# Side-chain swaps in a minibinder against a PTS subunit IIA

The target was subunit IIA of a PTS sugar transporter from Eubacterium. Its binding site combined a hydrophobic patch and adjoining loop, a helical surface rich in charged residues, and an acidic C-terminal tail.

Target sequence: MNGIVVVGHNHFAEGVVSAGEMILGPQEHVKYVCLTEGVDAFSKQLNETLDEAFGKYDSVVVLADAKGGTPFNQSLRYKLENAKDNMYIVAGVNLPLLMELALRLGEDDIEKVLADVIATGQSSIELESVEDDDDDDDDIV

The binder, a helical protein of 92 residues, faced this site with helices 1, 3 and 4.

Starting sequence: SSALTEEQRGALERFRTALKQLNHAFKVRIQREAGGAGDEAEARKVIREHPELTAEFIAKLRAVLERHKALSGSPDDKAEMDRLFEKVARKL

Structure prediction before any mutation:
Amino acid sequence: MNGIVVVGHNHFAEGVVSAGEMILGPQEHVKYVCLTEGVDAFSKQLNETLDEAFGKYDSVVVLADAKGGTPFNQSLRYKLENAKDNMYIVAGVNLPLLMELALRLGEDDIEKVLADVIATGQSSIELESVEDDDDDDDDIV
Amino acid sequence: SSALTEEQRGALERFRTALKQLNHAFKVRIQREAGGAGDEAEARKVIREHPELTAEFIAKLRAVLERHKALSGSPDDKAEMDRLFEKVARKL
């Protein structure tokens, strides 16, 4: 089972988690930390959240809004300073990426899971098309 | 009161959204197992050779189905959710 921590600028992380919970229902393994009050407050909340997650889960995945931003960089700092080989950081999260990762509970090979989940997030970014009606419930397999 | 809350009225639409999400993710996973080739024949072969992927997909969809049916206050919406689930299950 994997812990998930969403991090981002302002209320981004809270918003994407809230949207996922609306669609999927509550997800106890998903937490968030928002950069709203400066780096020191963010880093303190992040460290506490990650410490708690590593107390509960074998692996923790951090989903960051933007590569190279403060939420991403502070997560990477935590990983390196604490030698967390079982911590993974994905930048550029969107709602489909979060939702698919949240549903891959108890799955083995985390690196394979992350590759699948990232591919889902990437391919979920689409320009609308009249030839591909996303509202059609019959478009399964 | 017989009036439905917005959460109760919205359960069908949220299930539809979850169904489309799970379907998309399943297609991506099948395509990656096929080495990215992506044609229909190769996808069917992957599904036959990896029955655990279908079982996992159905289990996730059923869990979401039961959650939204429990939230719904509409027998018609619950029946539509069941119909959508059964349609998907028949295709697999």
């Amino acid at each position: 089972m994997n812990g998930i921590v969403v991090v981002g600028h302002n209320h981004f992380a809270e918003g994407v988690v809230s949207a996922g919970e609306m669609i999927l229902g509550p997800q106890e393994h998903v937490k968030y930390v928002c950069l709203t009050e400066g780096v020191d407050a963010f880093s303190k909340q992040l460290n506490e959240t990650l410490d708690e997650a590593f107390g509960k889960y074998d692996s923790v995945v951090v989903l960051a809004d933007a590569k190279g931003g403060t939420p991403f960089n502070q997560s990477l700092r935590y990983k390196l300073e604490n030698a967390k080989d079982n911590m993974y950081i994905v930048a550029g999260v969107n709602l489909p990426l979060l939702m698919e990762l949240a549903l891959r509970l108890g799955e083995d090979d985390i690196e394979k899971v992350l590759a699948d989940v990232i591919a889902t997030g990437q391919s979920s970014i689409e320009l609308e098309s009249v030839e591909d009606d996303d509202d059609d419930d019959d478009d399964i397999v | 009161s017989s009036a439905l809350t917005e959460e109760q009225r919205g359960a069908l639409e949220r299930f539809r959204t979850a169904l489309k999400q799970l379907n998309h993710a399943f297609k991506v996973r099948i395509q990656r197992e096929a080495g990215g080739a992506g044609d229909e024949a190769e996808a069917r072969k992957v599904i036959r050779e990896h029955p655990e992927l279908t079982a996992e997909f159905i289990a996730k969809l059923r869990a979401v189905l039961e959650r939204h049916k429990a939230l719904s206050g509409s027998p018609d919406d619950k029946a539509e959710m069941d119909r959508l689930f059964e349609k998907v299950a028949r295709k697999l």

All structures and outcomes here were computed, and none was checked by experiment. Each candidate was made from the current lead and compared with it, and its swaps were kept only if it became the new lead.

## Helix 1 and the target's helical surface

The first candidate, A25G, was predicted to leave the stability of the complex about the same. In helix 1, the alanine had rested against target E100, whereas glycine only grazed E100 and T120. Binder K87 also lost its salt bridge to target D138. The starting design remained the lead.

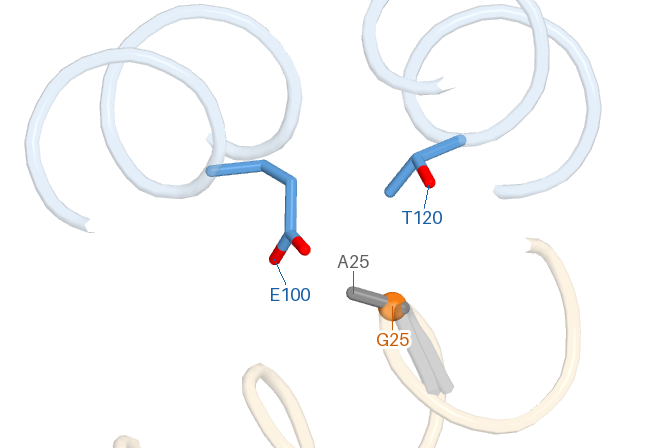
A25G beside target E100 and T120, with the old side chain in gray, the new residue in orange and target residues in blue. The close-ups each come from a single predicted structure, whose polar contacts are dashed; the description keeps to bonds found in a majority of the models.

Farther along that helix, R32N was predicted to destabilize the complex. Arginine had lain against target A115 and D116, forming a salt bridge with the latter. The shorter, neutral asparagine offered only a hydrogen bond to D116. The binder also shifted, separating its H24 from target S123, so arginine's reach and charge probably helped hold the helix in place.

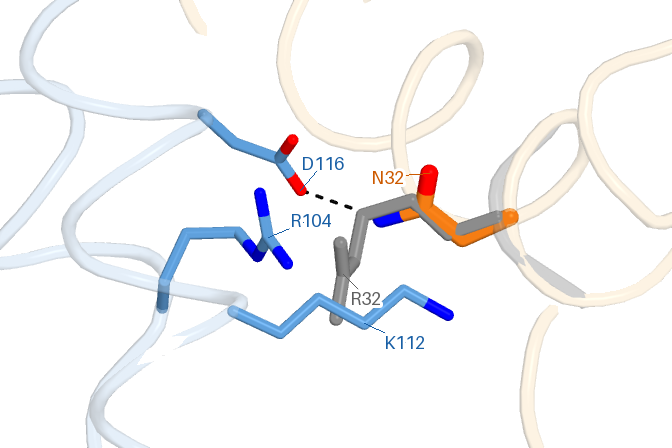
R32N near target R104, K112 and D116, with the old binder laid onto the new pose.

## Helix 3 and the charged contacts

With R67Y in helix 3, the prediction was a more stable complex. Arginine had touched G25 in the target's loop, while tyrosine covered both G25 and P26. Aromatic rings often sit well against proline and the exposed backbone of glycine, which may explain the gain. This candidate became the current lead.

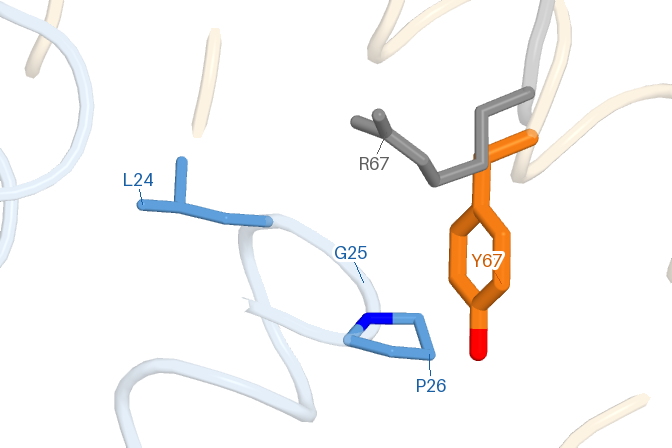
R67Y beside target L24, G25 and P26.

Pairing E33T in helix 1 with K87M in helix 4 made little difference to predicted stability. Threonine gave up the salt bridge to target K112, and methionine traded one with target D138 for contact with D137. Neither bridge appeared essential, although a new contact between binder Y67 and target L24 could have offset a cost.

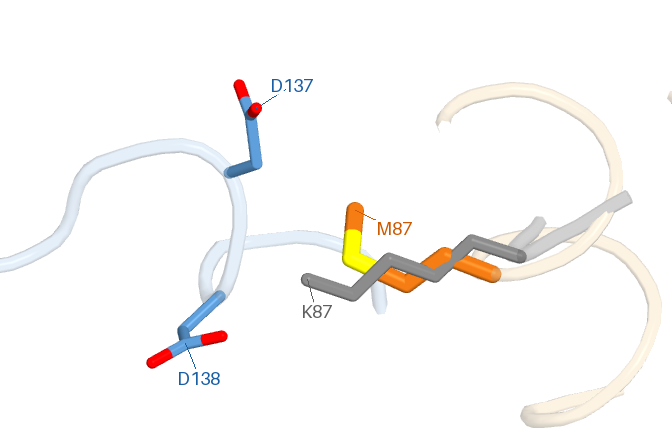
K87M near target D137 and D138.

K60F, in helix 3, was predicted to destabilize the complex severely. Lysine had pressed against target L103 and hydrogen-bonded to its backbone, despite the nearby positive charge of target R104. With phenylalanine, the binder could not be placed reliably. The ring cannot donate that hydrogen bond, and it may also have been too broad for the space.

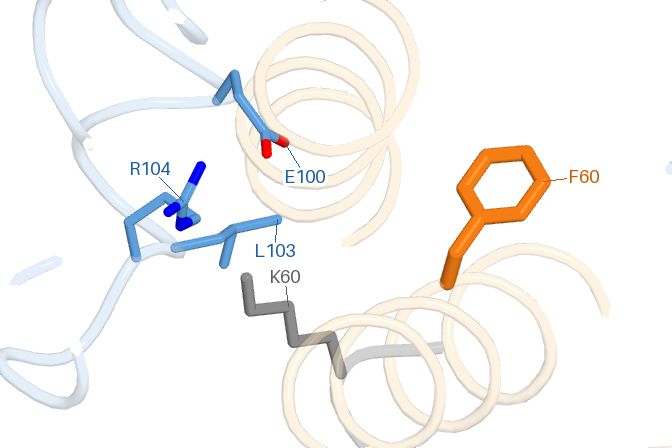
K60F laid onto the earlier pose, near target E100, L103 and R104.

## Helices 1 and 4 and the acidic tail

The helix 1 swap K20A was neutral in the prediction. Lysine had only brushed D135 and D136 in the target's tail, and alanine made no lasting contact. Merely lying near opposite charges seemed to have contributed little.

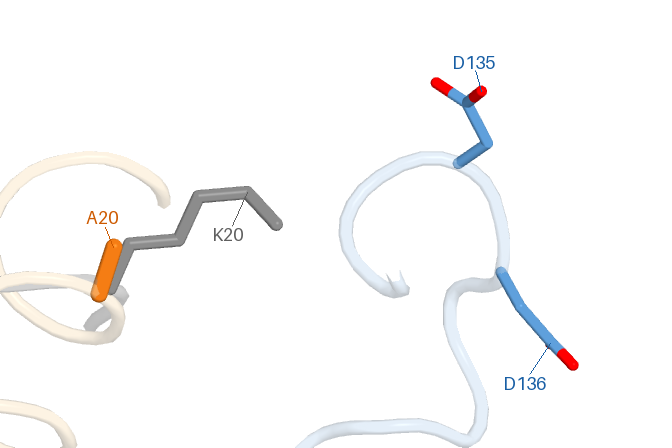
K20A near target D135 and D136.

Together, R16Q and V88P were predicted to destabilize the complex greatly. In the current lead, R16 in helix 1 had no stable partner on the target, while V88 in helix 4 touched target I140. No dependable binding arrangement emerged after the swaps. Proline, which interrupts a helix's backbone hydrogen bonds, was the likelier cause, though it was not tested alone.

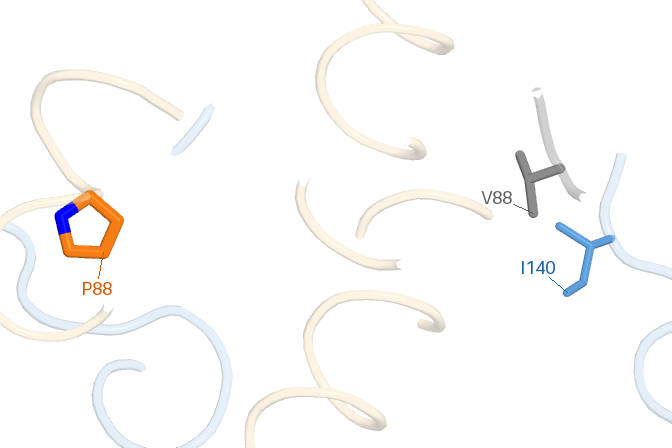
V88P laid onto the earlier pose, beside target I140.

A large predicted destabilization followed E33P. Glutamate had formed a salt bridge with target K112, and the variant's position on the target was uncertain. Because the candidate carrying E33T had tolerated losing that bridge, distortion of helix 1 was a more plausible explanation than the missing charge.

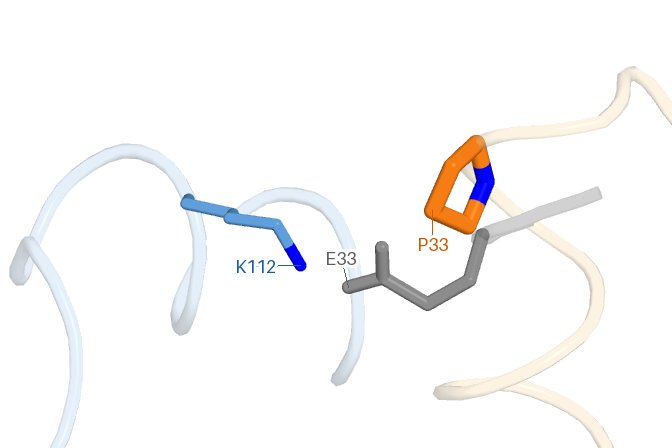
E33P laid onto the earlier pose, beside target K112.

R14N and K20H, both in helix 1, were predicted to stabilize the complex. Asparagine preserved arginine's contact with target M22, and histidine replaced lysine's glancing approach to the tail with a hydrogen bond to target D137. Binder K91 meanwhile lost its contacts with target D138. The new bond may have helped, but the two swaps' effects could not be separated. Both passed into the new lead.

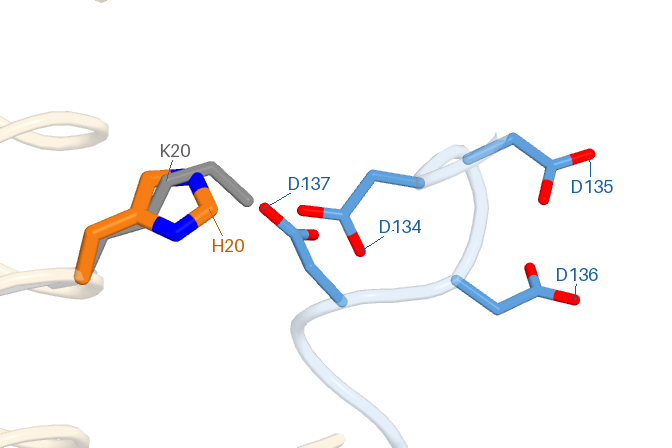
K20H near target D134, D135, D136 and D137.

Predicted stability held roughly steady with K27M in helix 1 and V88R in helix 4. Methionine lost lysine's contact with target I140, while arginine exchanged valine's contact with target V141 for a hydrogen bond to the I140 backbone. Either both changes mattered little or they cancelled out.

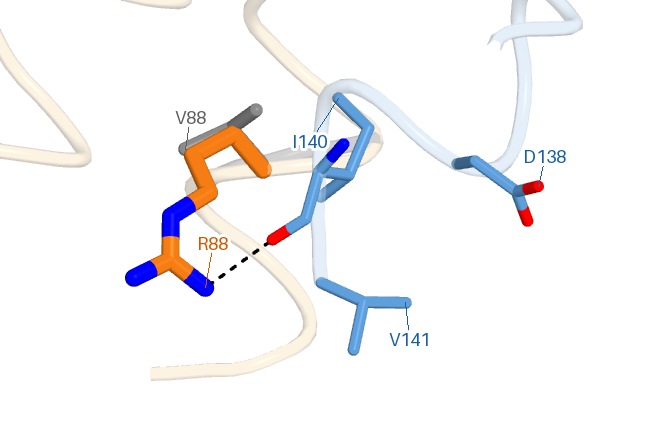
V88R near target D138, I140 and V141.

The candidate carrying N23Y and R32H in helix 1 was predicted to form a less stable complex. At binder position 23, contact moved from target V141 to I140. Histidine still touched target A115, but made a hydrogen bond to D116 in place of the salt bridge. This echoed R32N and suggested that the charge mattered, although tyrosine may have shared the blame.

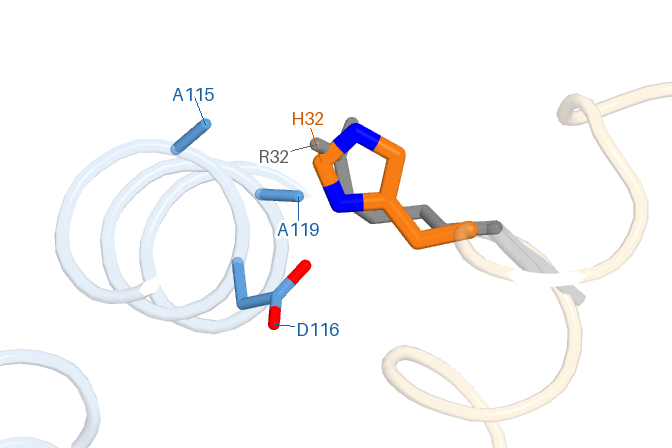
R32H beside target A115, D116 and A119.

## The hydrophobic patch and the charged flank

L22M in helix 1 and H68Q in helix 3 were together predicted to stabilize the complex. Methionine lay against target L103, as leucine had. Histidine had hydrogen-bonded to the backbone of target I23, whereas glutamine's flexible amide reached the backbones of both target M22 and I23.

Elsewhere, binder A25 met target T120, binder V64 met target L24, and binder K91 formed a salt bridge with target D137, though binder Q21 lost its hydrogen bond to target P96. A closer overall fit seemed a reasonable explanation, with neither swap earning sole credit. This candidate became the current lead.

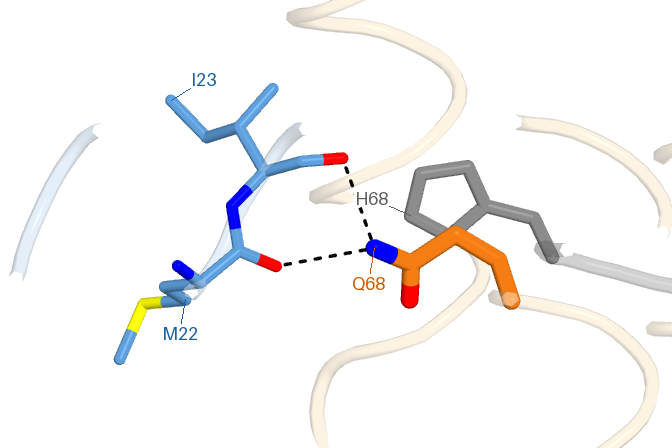
H68Q beside target M22 and I23.

For E33D in helix 1 with R44F in helix 2, the predicted destabilization was severe. Binder E33 had paired with target K112, R44 had lacked any consistent target contact, and the variant had no trustworthy placement. The contacts did not explain this result, since losing the K112 bridge had been tolerated before.

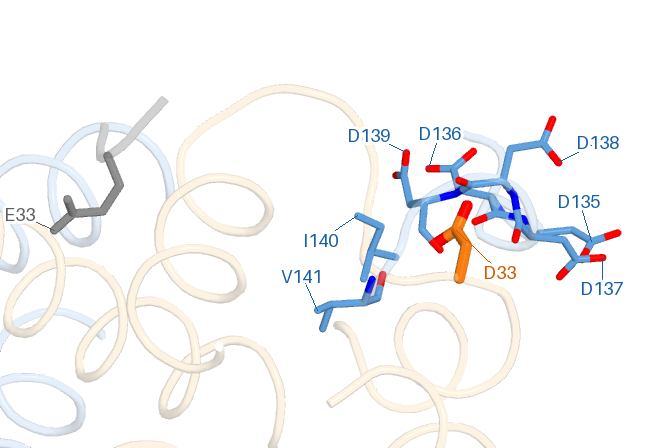
E33D laid onto the earlier pose, with target residues D135 through V141.

Combining A25L with Y67W was predicted to destabilize the complex sharply. Leucine kept alanine's contact with target E100 but lost T120, and tryptophan kept tyrosine's contacts with target G25 and P26 but lost L24. The binder moved, breaking the hydrogen bond between its H24 and target S123. Both swaps added bulk, so either could have pushed it out of position.

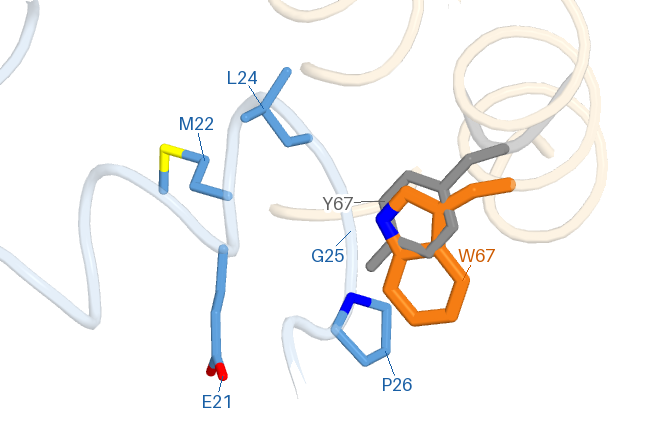
Y67W near target L24, G25 and P26.

E33A with Y67R gave a predicted loss of stability. Alanine removed the salt bridge to target K112, while the restored arginine touched target G25 and P26 without reaching L24. Binder K91 also lost its bridge to target D137. Given the earlier gain from R67Y alone, removing tyrosine probably accounted for at least part of the decline.

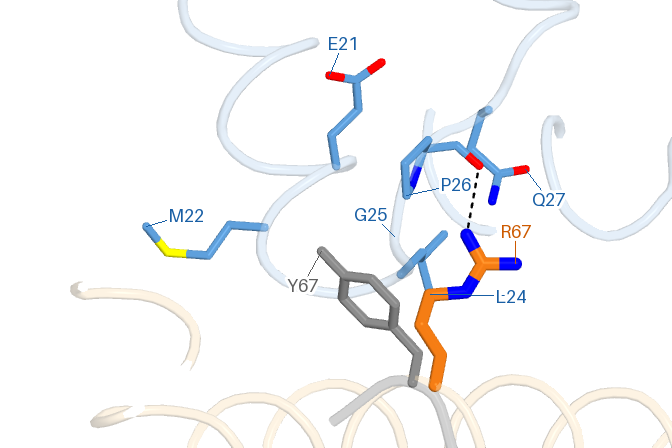
Y67R near target L24, G25, P26 and Q27.

R29K and R32Y, a turn apart in helix 1, were predicted to destabilize the complex heavily. The arginines had formed salt bridges with target E107 and D116, respectively, and without them no convincing bound structure was found. Lysine kept the charge with less reach, while tyrosine removed it. The outcome fitted the other replacements of binder R32, but left the role of R29K unresolved.

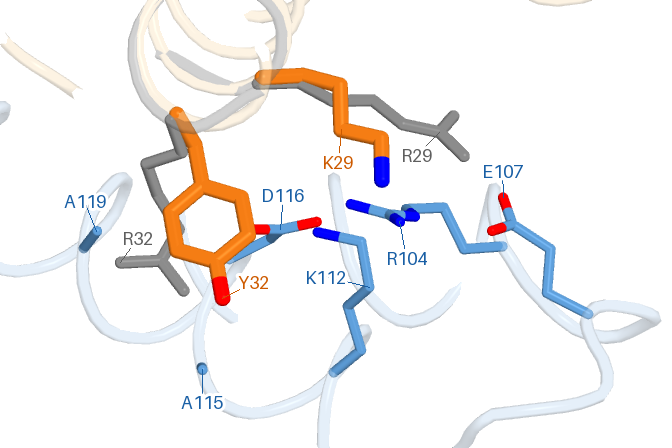
R29K and R32Y laid onto the earlier pose, near target R104, E107, A115 and D116.

## The whole interface

The best design was the lead established by L22M and H68Q, which also carried R67Y, R14N and K20H. Its complex was predicted to be far more stable than the starting one, and its interface was modelled with confidence.

Final sequence: SSALTEEQRGALENFRTALHQMNHAFKVRIQREAGGAGDEAEARKVIREHPELTAEFIAKLRAVLEYQKALSGSPDDKAEMDRLFEKVARKL

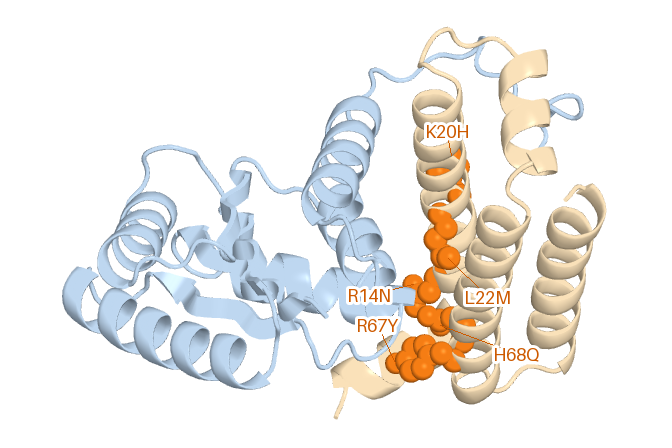
The final complex, with the target in pale blue, the binder in pale orange and side chains that differ from the start as orange spheres.

Against this target, the predictions favored a helix 3 with tyrosine at binder position 67 over target L24, G25 and P26, and lysine at 60 bonding to the backbone of target L103. In helix 1, they favored a long, positive arginine at 32 facing target D116. Single swaps supported each of these choices.

Evidence came only in pairs for binder Q68 with M22, and for H20 with N14, each pair adding a hydrogen bond to the target. The favored interface also retained a small residue at binder position 25, binder R29 opposite target E107, and binder H24 bonded to target S123. The salt bridges from binder positions 33 and 87 appeared more dispensable. The predictions argued against proline within the helices, phenylalanine at 60, uncharged replacements at 32, and enlarging positions 25 and 67 together.